User: Which surface does this antibody Fv cover on the soluble ligand binding domain-containing protein from Coraliomargarita sinensis?

Target: MVTVLGHGVVEGKEGHYYFKTGYTLRQLLTDGTVELIKYPARVIRIQRESDKKKIISVDRKKLIEDPNIDGFTLKEGDIIYITEPFL

Starting Fv: VH: EVQLVESGGGVVQPGGSLRLSCVASGFTDDDGGANWVRQAPGKGLEWVAFVRFDTSRKYYAESVRGRFTISRDDSKNTVFLQMDSLRPEDTAIYYCAKSERDDDDDDELVLSQHWGQGTLVTVSS VL: QSALTQPASVSGSPGQSITISCTGTTSDIEYFFEVSWYQQHPGKAPKAIIFDNDDRPSGISNRFSGSKFGNTASLTISGLQAEDEADYYCAAEDIRDELLFGGGTKVTVL

A model of the two together, with the target as the first chain:
Amino acid sequence: MVTVLGHGVVEGKEGHYYFKTGYTLRQLLTDGTVELIKYPARVIRIQRESDKKKIISVDRKKLIEDPNIDGFTLKEGDIIYITEPFL
Amino acid sequence: EVQLVESGGGVVQPGGSLRLSCVASGFTDDDGGANWVRQAPGKGLEWVAFVRFDTSRKYYAESVRGRFTISRDDSKNTVFLQMDSLRPEDTAIYYCAKSERDDDDDDELVLSQHWGQGTLVTVSS
Amino acid sequence: QSALTQPASVSGSPGQSITISCTGTTSDIEYFFEVSWYQQHPGKAPKAIIFDNDDRPSGISNRFSGSKFGNTASLTISGLQAEDEADYYCAAEDIRDELLFGGGTKVTVL
Repeated sequence: MVTVLGHGVVEGKEGHYYFKTGYTLRQLLTDGTVELIKYPARVIRIQRESDKKKIISVDRKKLIEDPNIDGFTLKEGDIIYITEPFL
Repeated sequence: EVQLVESGGGVVQPGGSLRLSCVASGFTDDDGGANWVRQAPGKGLEWVAFVRFDTSRKYYAESVRGRFTISRDDSKNTVFLQMDSLRPEDTAIYYCAKSERDDDDDDELVLSQHWGQGTLVTVSS
Repeated sequence: QSALTQPASVSGSPGQSITISCTGTTSDIEYFFEVSWYQQHPGKAPKAIIFDNDDRPSGISNRFSGSKFGNTASLTISGLQAEDEADYYCAAEDIRDELLFGGGTKVTVL
């Protein structure tokens, strides 16, 4: 189970998402599971339960557009923060 | 082409109110937003407020929260900044700025950003 | 207080390259989203020259380039020209949903 939060997510679509072992952030963003606003922030931030002080940054554009980039395997308890740009 | 014209600046006493307007062609899109950014005389840039057009979400700098209100009219061609309880430290040139993002023929997202020339607000003590 | 620190001034001669730094604190790397850069000539409105760390808006010369490594962003101006003499500001959103500008850097062309 992972949690998806932030104003880059369509209203009412923030929350908890269940997945099988080996599921990736690329899959979560591209298979219709999570609904995002039209232009969310380029960088996605992930907080892991194993080290809550460290924020993992993932470039959403590169993740989706380059199949040679690792899909970023999700772990139990991940909090995925997707925001909206101001400028 | 987007053009932005701010108006509504002037001289006001502390505790007074002003309403700034930013009139633009091209604000009718739901995929952008507008910012107010101010600059005190001889100082740097300070962000004031943002409204995102598609979600209508509004954001404010801590220094103005509760005193200023950003809004957009129903025609989507004017953005406002209602400024209440004005203080001398609010004295600045106020710019409106709008960003647009566009997918080009190669699906590459390209930013264009537009700024007005600013309107002067003076809060005399 | 500004969470983004820029040098007050940077100078260079025509044709040289200069770099302007924009640094958050180490604890603020998690606050700092994508960095944008703005150029402002005296008496004029600012103009965006870099967004999303390293992308140029339409119509901006490729002499301007941006990068970000950890909590530091950099703007590089190559082939310095007299018209590059201006104030330069970095900006970034933080995790508290605020946009922050750096204090600005005056670029002087000698």

Model: It covers the target's terminal stretch, E84 through L87, a neighbouring patch from K38 to R45, and outlying residues such as H7, I55 and Y81. Binder residues are prefixed H: (heavy) or L: (light), target residues are unprefixed, and numbering is sequential along each chain. Every structure and binding effect here is computed, not measured.

User: What does H:L111R+L:L99Y do?

Model: It is predicted to bind better, and becomes the running best. H:R111 hydrogen-bonds to the L87 backbone, where leucine had no steady contact. The larger L:Y99 keeps L87 and also reaches F86. Either mutation could be responsible.

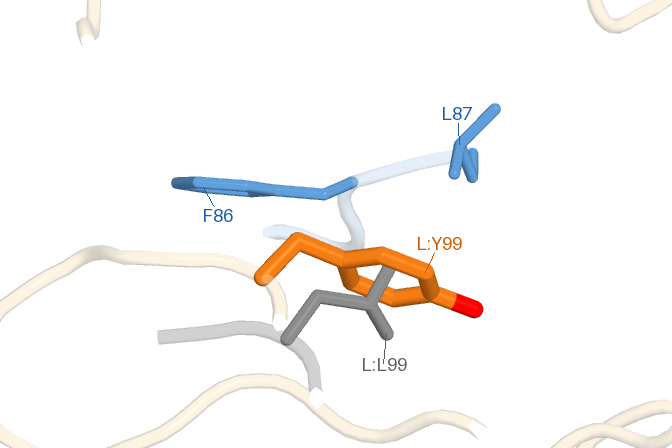
L:L99Y beside target F86 and L87, with the old side chain gray, the new one orange and target residues blue. Each close-up shows one of several predicted models, with close polar atoms joined by dashes; some don't hold up in repeat predictions, and the text doesn't count them.

User: And adding H:Q113V+L:I29V+L:E93Q+L:D94T?

Model: The modelled interface improves, so all four carry forward. L:Q93 hydrogen-bonds to the backbone of E84 as well as F86, plausibly because an amide can donate where glutamate only accepts. H:V113 still lies against L87 but gives up a hydrogen bond. The other two positions make no steady contact.

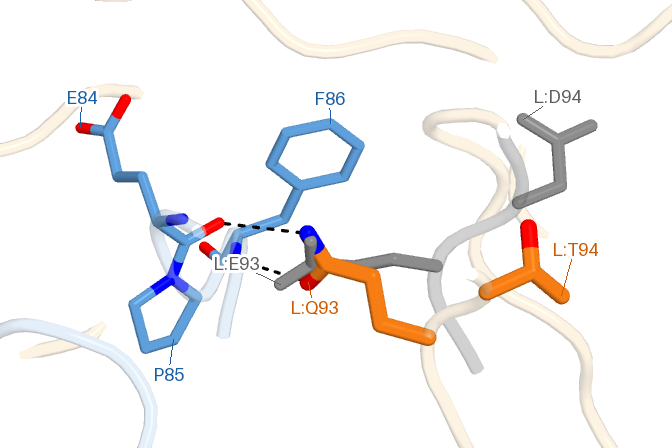
L:E93Q and L:D94T near E84, P85 and F86.

User: What about H:R57Y+L:F32K+L:Q93W?

Model: This step is predicted to bind far worse and is dropped. L:W93 lies against A41 and R45, abandoning glutamine's backbone hydrogen bonds, a likely cost. H:Y57 loses arginine's hydrogen bond to H7, and L:K32 loses a marginal touch on R45.

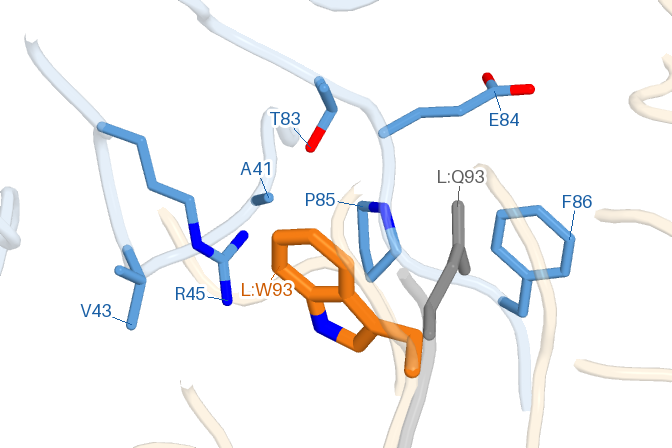
L:Q93W with A41, R45, E84 and F86.

User: How does H:R111F+L:F32H+L:Y99R fare?

Model: It is expected to reduce affinity, so the running best stands. H:F111 trades its hydrogen bond to L87 for packing, and L:R99 leaves L87 for P85 and F86. L:H32 bonds to R45 through its backbone, but the binder shifts position, blurring individual effects.

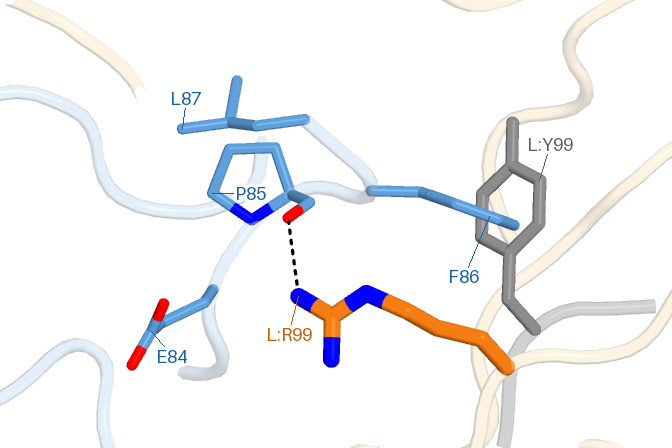
L:Y99R beside P85, F86 and L87.

User: And H:D102E+L:I95L?

Model: Predicted binding is essentially unchanged, and neither is kept. H:E102 retains the charge and, like aspartate, only grazes Y39. L:L95 adds Y81 to its R45 contact without evident benefit.

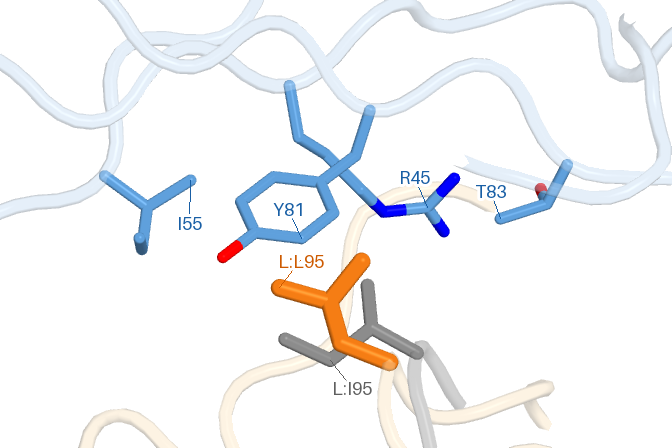
L:I95L near R45 and Y81.

User: What happens with H:N35M+H:V113W?

Model: The modelled interface deteriorates, and the pair is discarded. H:N35 hydrogen-bonded to the F86 backbone and touched F86 and L87; methionine does neither. H:W113 still meets L87, but its bulk may contribute to a shift of the binder, which loses the salt bridge from H:R52 to E84.

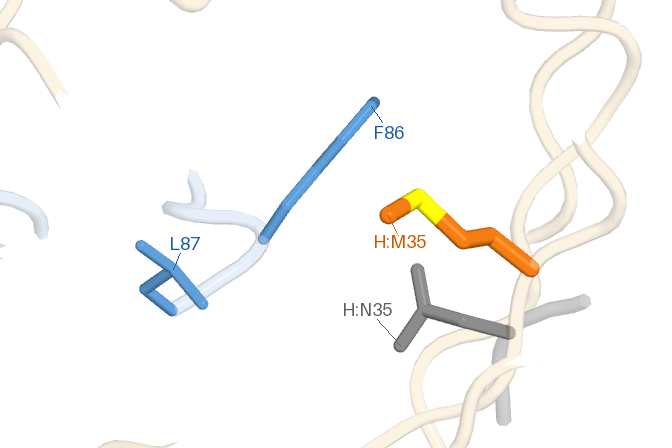
H:N35M beside F86 and L87.

User: What of H:S99Y+H:D102Q+L:D52L?

Model: It is predicted to bind worse and is set aside. H:Y99 spans P85, F86 and L87, where serine reached only L87, while H:Q102 loses its faint Y39 contact. L:L52 still touches R42 but removes a complementary charge, and the neighbouring L:D54 loses its salt bridge there, perhaps outweighing the added packing.

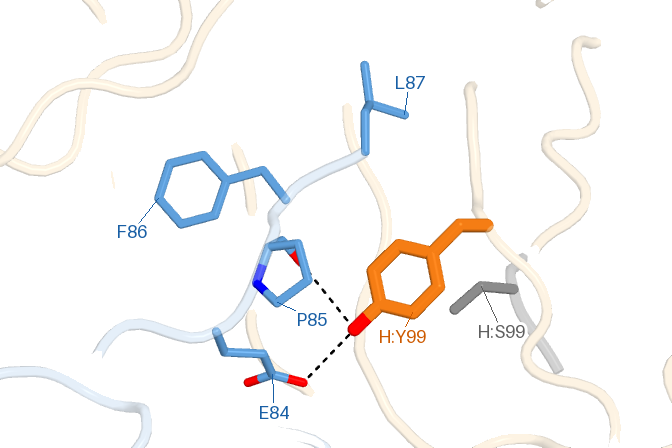
H:S99Y with P85, F86 and L87.

User: And H:S99L+L:F33D+L:E34D?

Model: These are expected to enhance affinity and join the running best. H:L99 covers P85, F86 and L87, a natural match for a nonpolar side chain. L:D33 contacts V43 and hydrogen-bonds to S57 and R45, where phenylalanine only brushed R45. The shorter L:D34 keeps its bond to the V43 backbone but loses the R45 salt bridge.

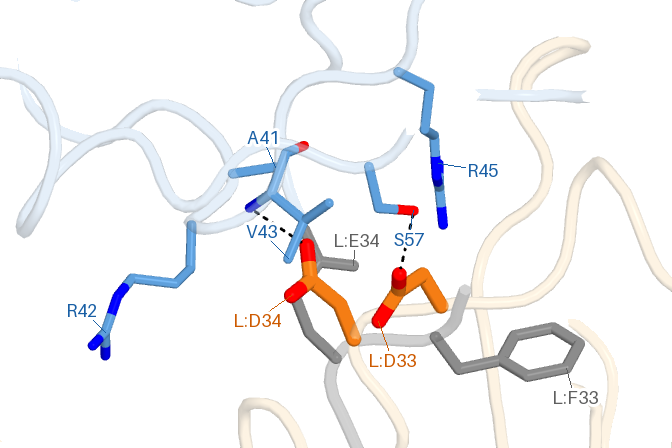
L:F33D and L:E34D with R42, V43, R45 and S57.

User: What does H:D30S+L:I95L+L:D97N give?

Model: The modelled interface improves, making this the running best. The local contacts hardly explain why: position H:30 stays out of contact, L:L95 meets R45 and Y81 as isoleucine did, and L:N97 loosens from F86. Salt bridges do appear elsewhere, from H:R57 to E84 and H:E108 to K61.

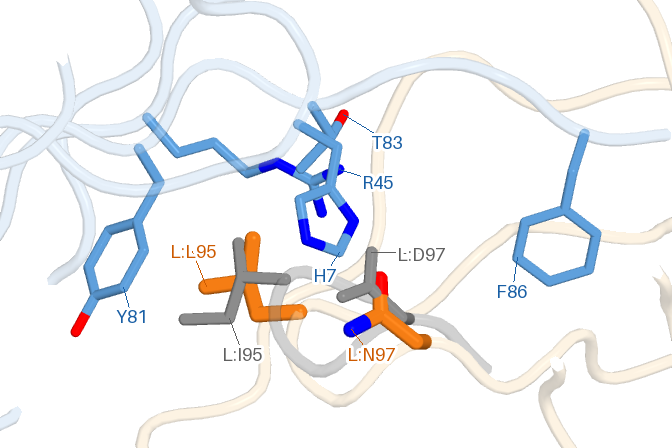
L:I95L and L:D97N near H7, R45, Y81 and F86.

User: How about H:D102N+L:D52G?

Model: The pair is predicted to bind worse and is not retained. H:N102 skims Y39 as before, but L:G52 has no side chain to meet R42. Both remove negative charge, which may matter on this arginine- and lysine-bearing surface.

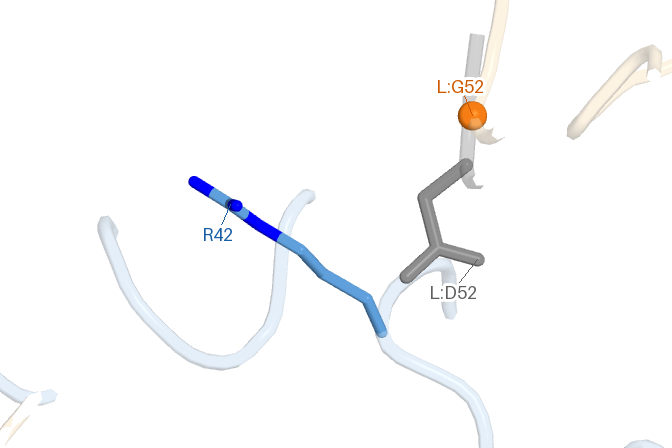
L:D52G beside R42.

User: And H:F50L+L:Q93K+L:Y99W?

Model: Expected affinity falls sharply, leaving the running best in place. H:L50 moves from F86 to L87, L:W99 loses L87, and L:K93 lacks glutamine's backbone hydrogen bonds. Together they appear to disrupt the pocket around F86.

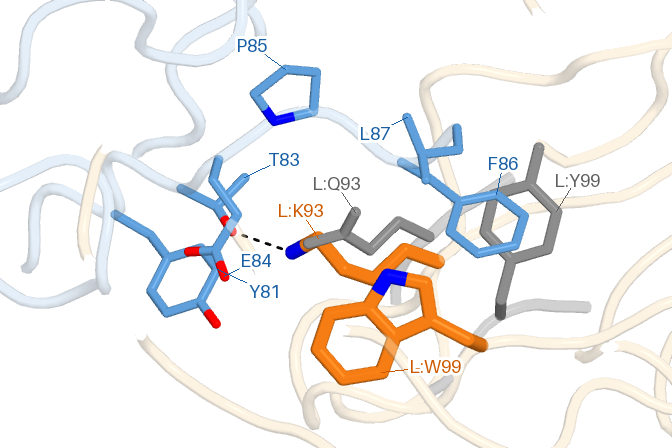
L:Q93K and L:Y99W with E84, F86 and L87.

User: What follows from H:L99G+L:D34E?

Model: The modelled interface deteriorates badly, so both are rejected. H:G99 scarcely reaches F86 and L87, probably leaving a cavity where leucine sat. L:E34 adds a hydrogen bond to the R42 backbone, but L:D52 and L:D54 lose their hold on that arginine.

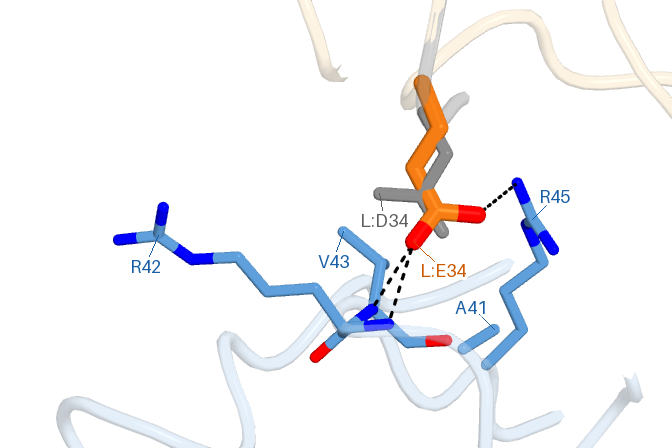
L:D34E near R42 and V43.

User: What about H:D102R+L:N97G?

Model: It is predicted to bind worse and is dropped. Both positions remain marginal, H:102 at Y39 and L:97 at H7 and F86, so their contacts explain little. The charge reversal may act indirectly, and H:R57 leaves H7 and E84 for E14.

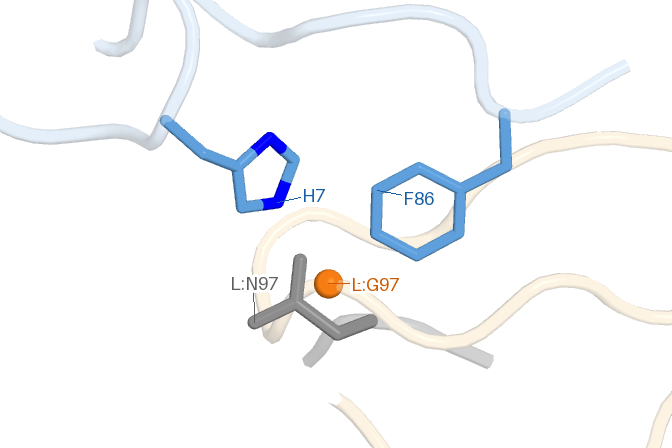
L:N97G near H7 and F86.

User: And H:N35G+H:L99W+L:Y31L+L:D52I?

Model: A large reduction in affinity is expected, and none is kept. H:G35 loses its hold on F86 and L87, L:L31 loses I55 and the bond to R45, and L:I52 leaves R42. H:W99 hydrogen-bonds to the F86 backbone but loses P85; the binder also shifts, possibly to accommodate it.

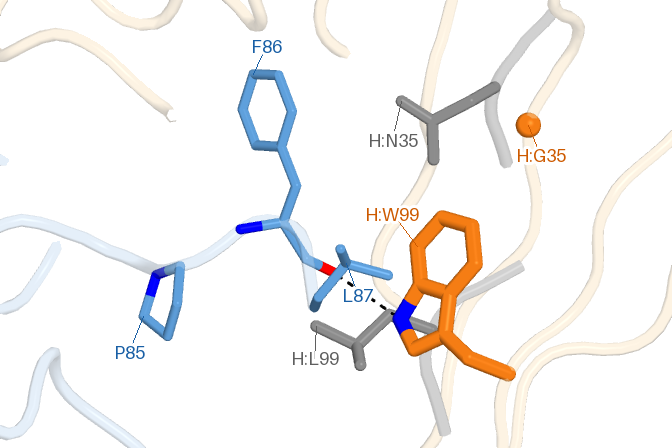
H:L99W and H:N35G with P85, F86 and L87.

User: How does H:R57K+H:L99I+H:D102W+L:D52G do?

Model: It is predicted to bind much worse, so the running best holds. H:I99 reaches only L87, suggesting that branching near the backbone fits less well than leucine's shape. H:K57 keeps H7 but loses the E84 salt bridge, L:G52 nearly loses R42, and H:W102 only skims Y39.

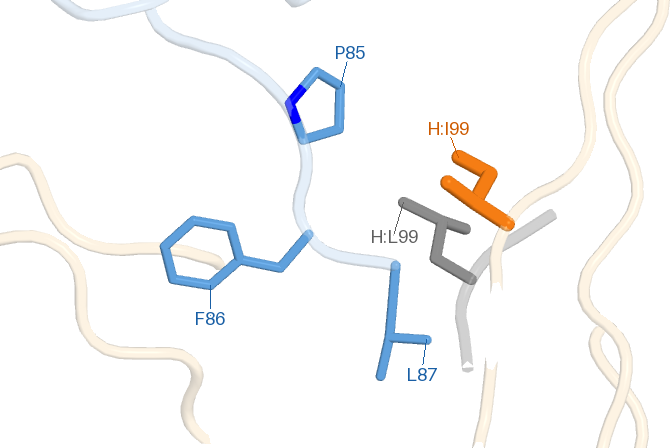
H:L99I beside P85, F86 and L87.

User: And H:N35L+H:R52H+H:Y59K+H:L99I?

Model: The modelled interface deteriorates greatly, and the set is discarded. H:I99 again touches only L87. The other mutations each remove a polar link: H:N35 to the F86 backbone, H:R52 to E84, and H:Y59 to H7.

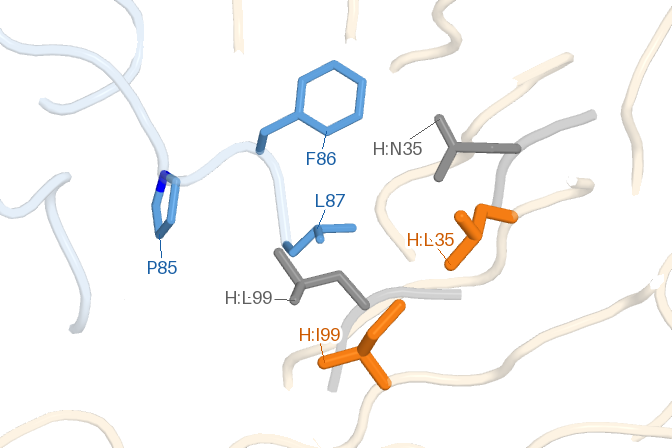
H:L99I and H:N35L with P85, F86 and L87.

User: Which design is best overall?

Model: The one reached with H:D30S+L:I95L+L:D97N, which includes all the mutations kept before it. It is predicted to bind far better than the start, with a confidently modelled interface.

Final Fv: VH: EVQLVESGGGVVQPGGSLRLSCVASGFTDSDGGANWVRQAPGKGLEWVAFVRFDTSRKYYAESVRGRFTISRDDSKNTVFLQMDSLRPEDTAIYYCAKLERDDDDDDELVRSVHWGQGTLVTVSS VL: QSALTQPASVSGSPGQSITISCTGTTSDVEYFDDVSWYQQHPGKAPKAIIFDNDDRPSGISNRFSGSKFGNTASLTISGLQAEDEADYYCAAQTLRNEYLFGGGTKVTVL

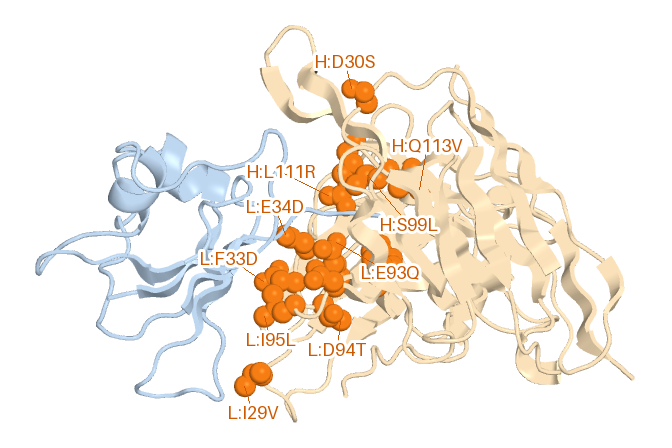
The final complex, with the target pale blue, the binder pale orange and side chains that differ from the start as orange spheres.

User: What does this target want from a binder?

Model: The predictions favor a nonpolar pocket around P85, F86 and L87, built from H:L99, H:W47, H:F50, H:V113 and L:Y99. They also favor hydrogen-bond donors for the target's backbone there: H:N35, L:Q93 and H:R111. Around that core, they favor arginines H:52 and H:57 facing E84, H:Y59 at H7, aspartates L:52 and L:54 at R42, and aspartates L:33 and L:34 along V43.

They argue against replacing those donors, putting glycine, isoleucine or an aromatic at H:99, or removing the negative charge at L:52 or H:102. Since mutations always come in groups, each single-position preference remains an inference.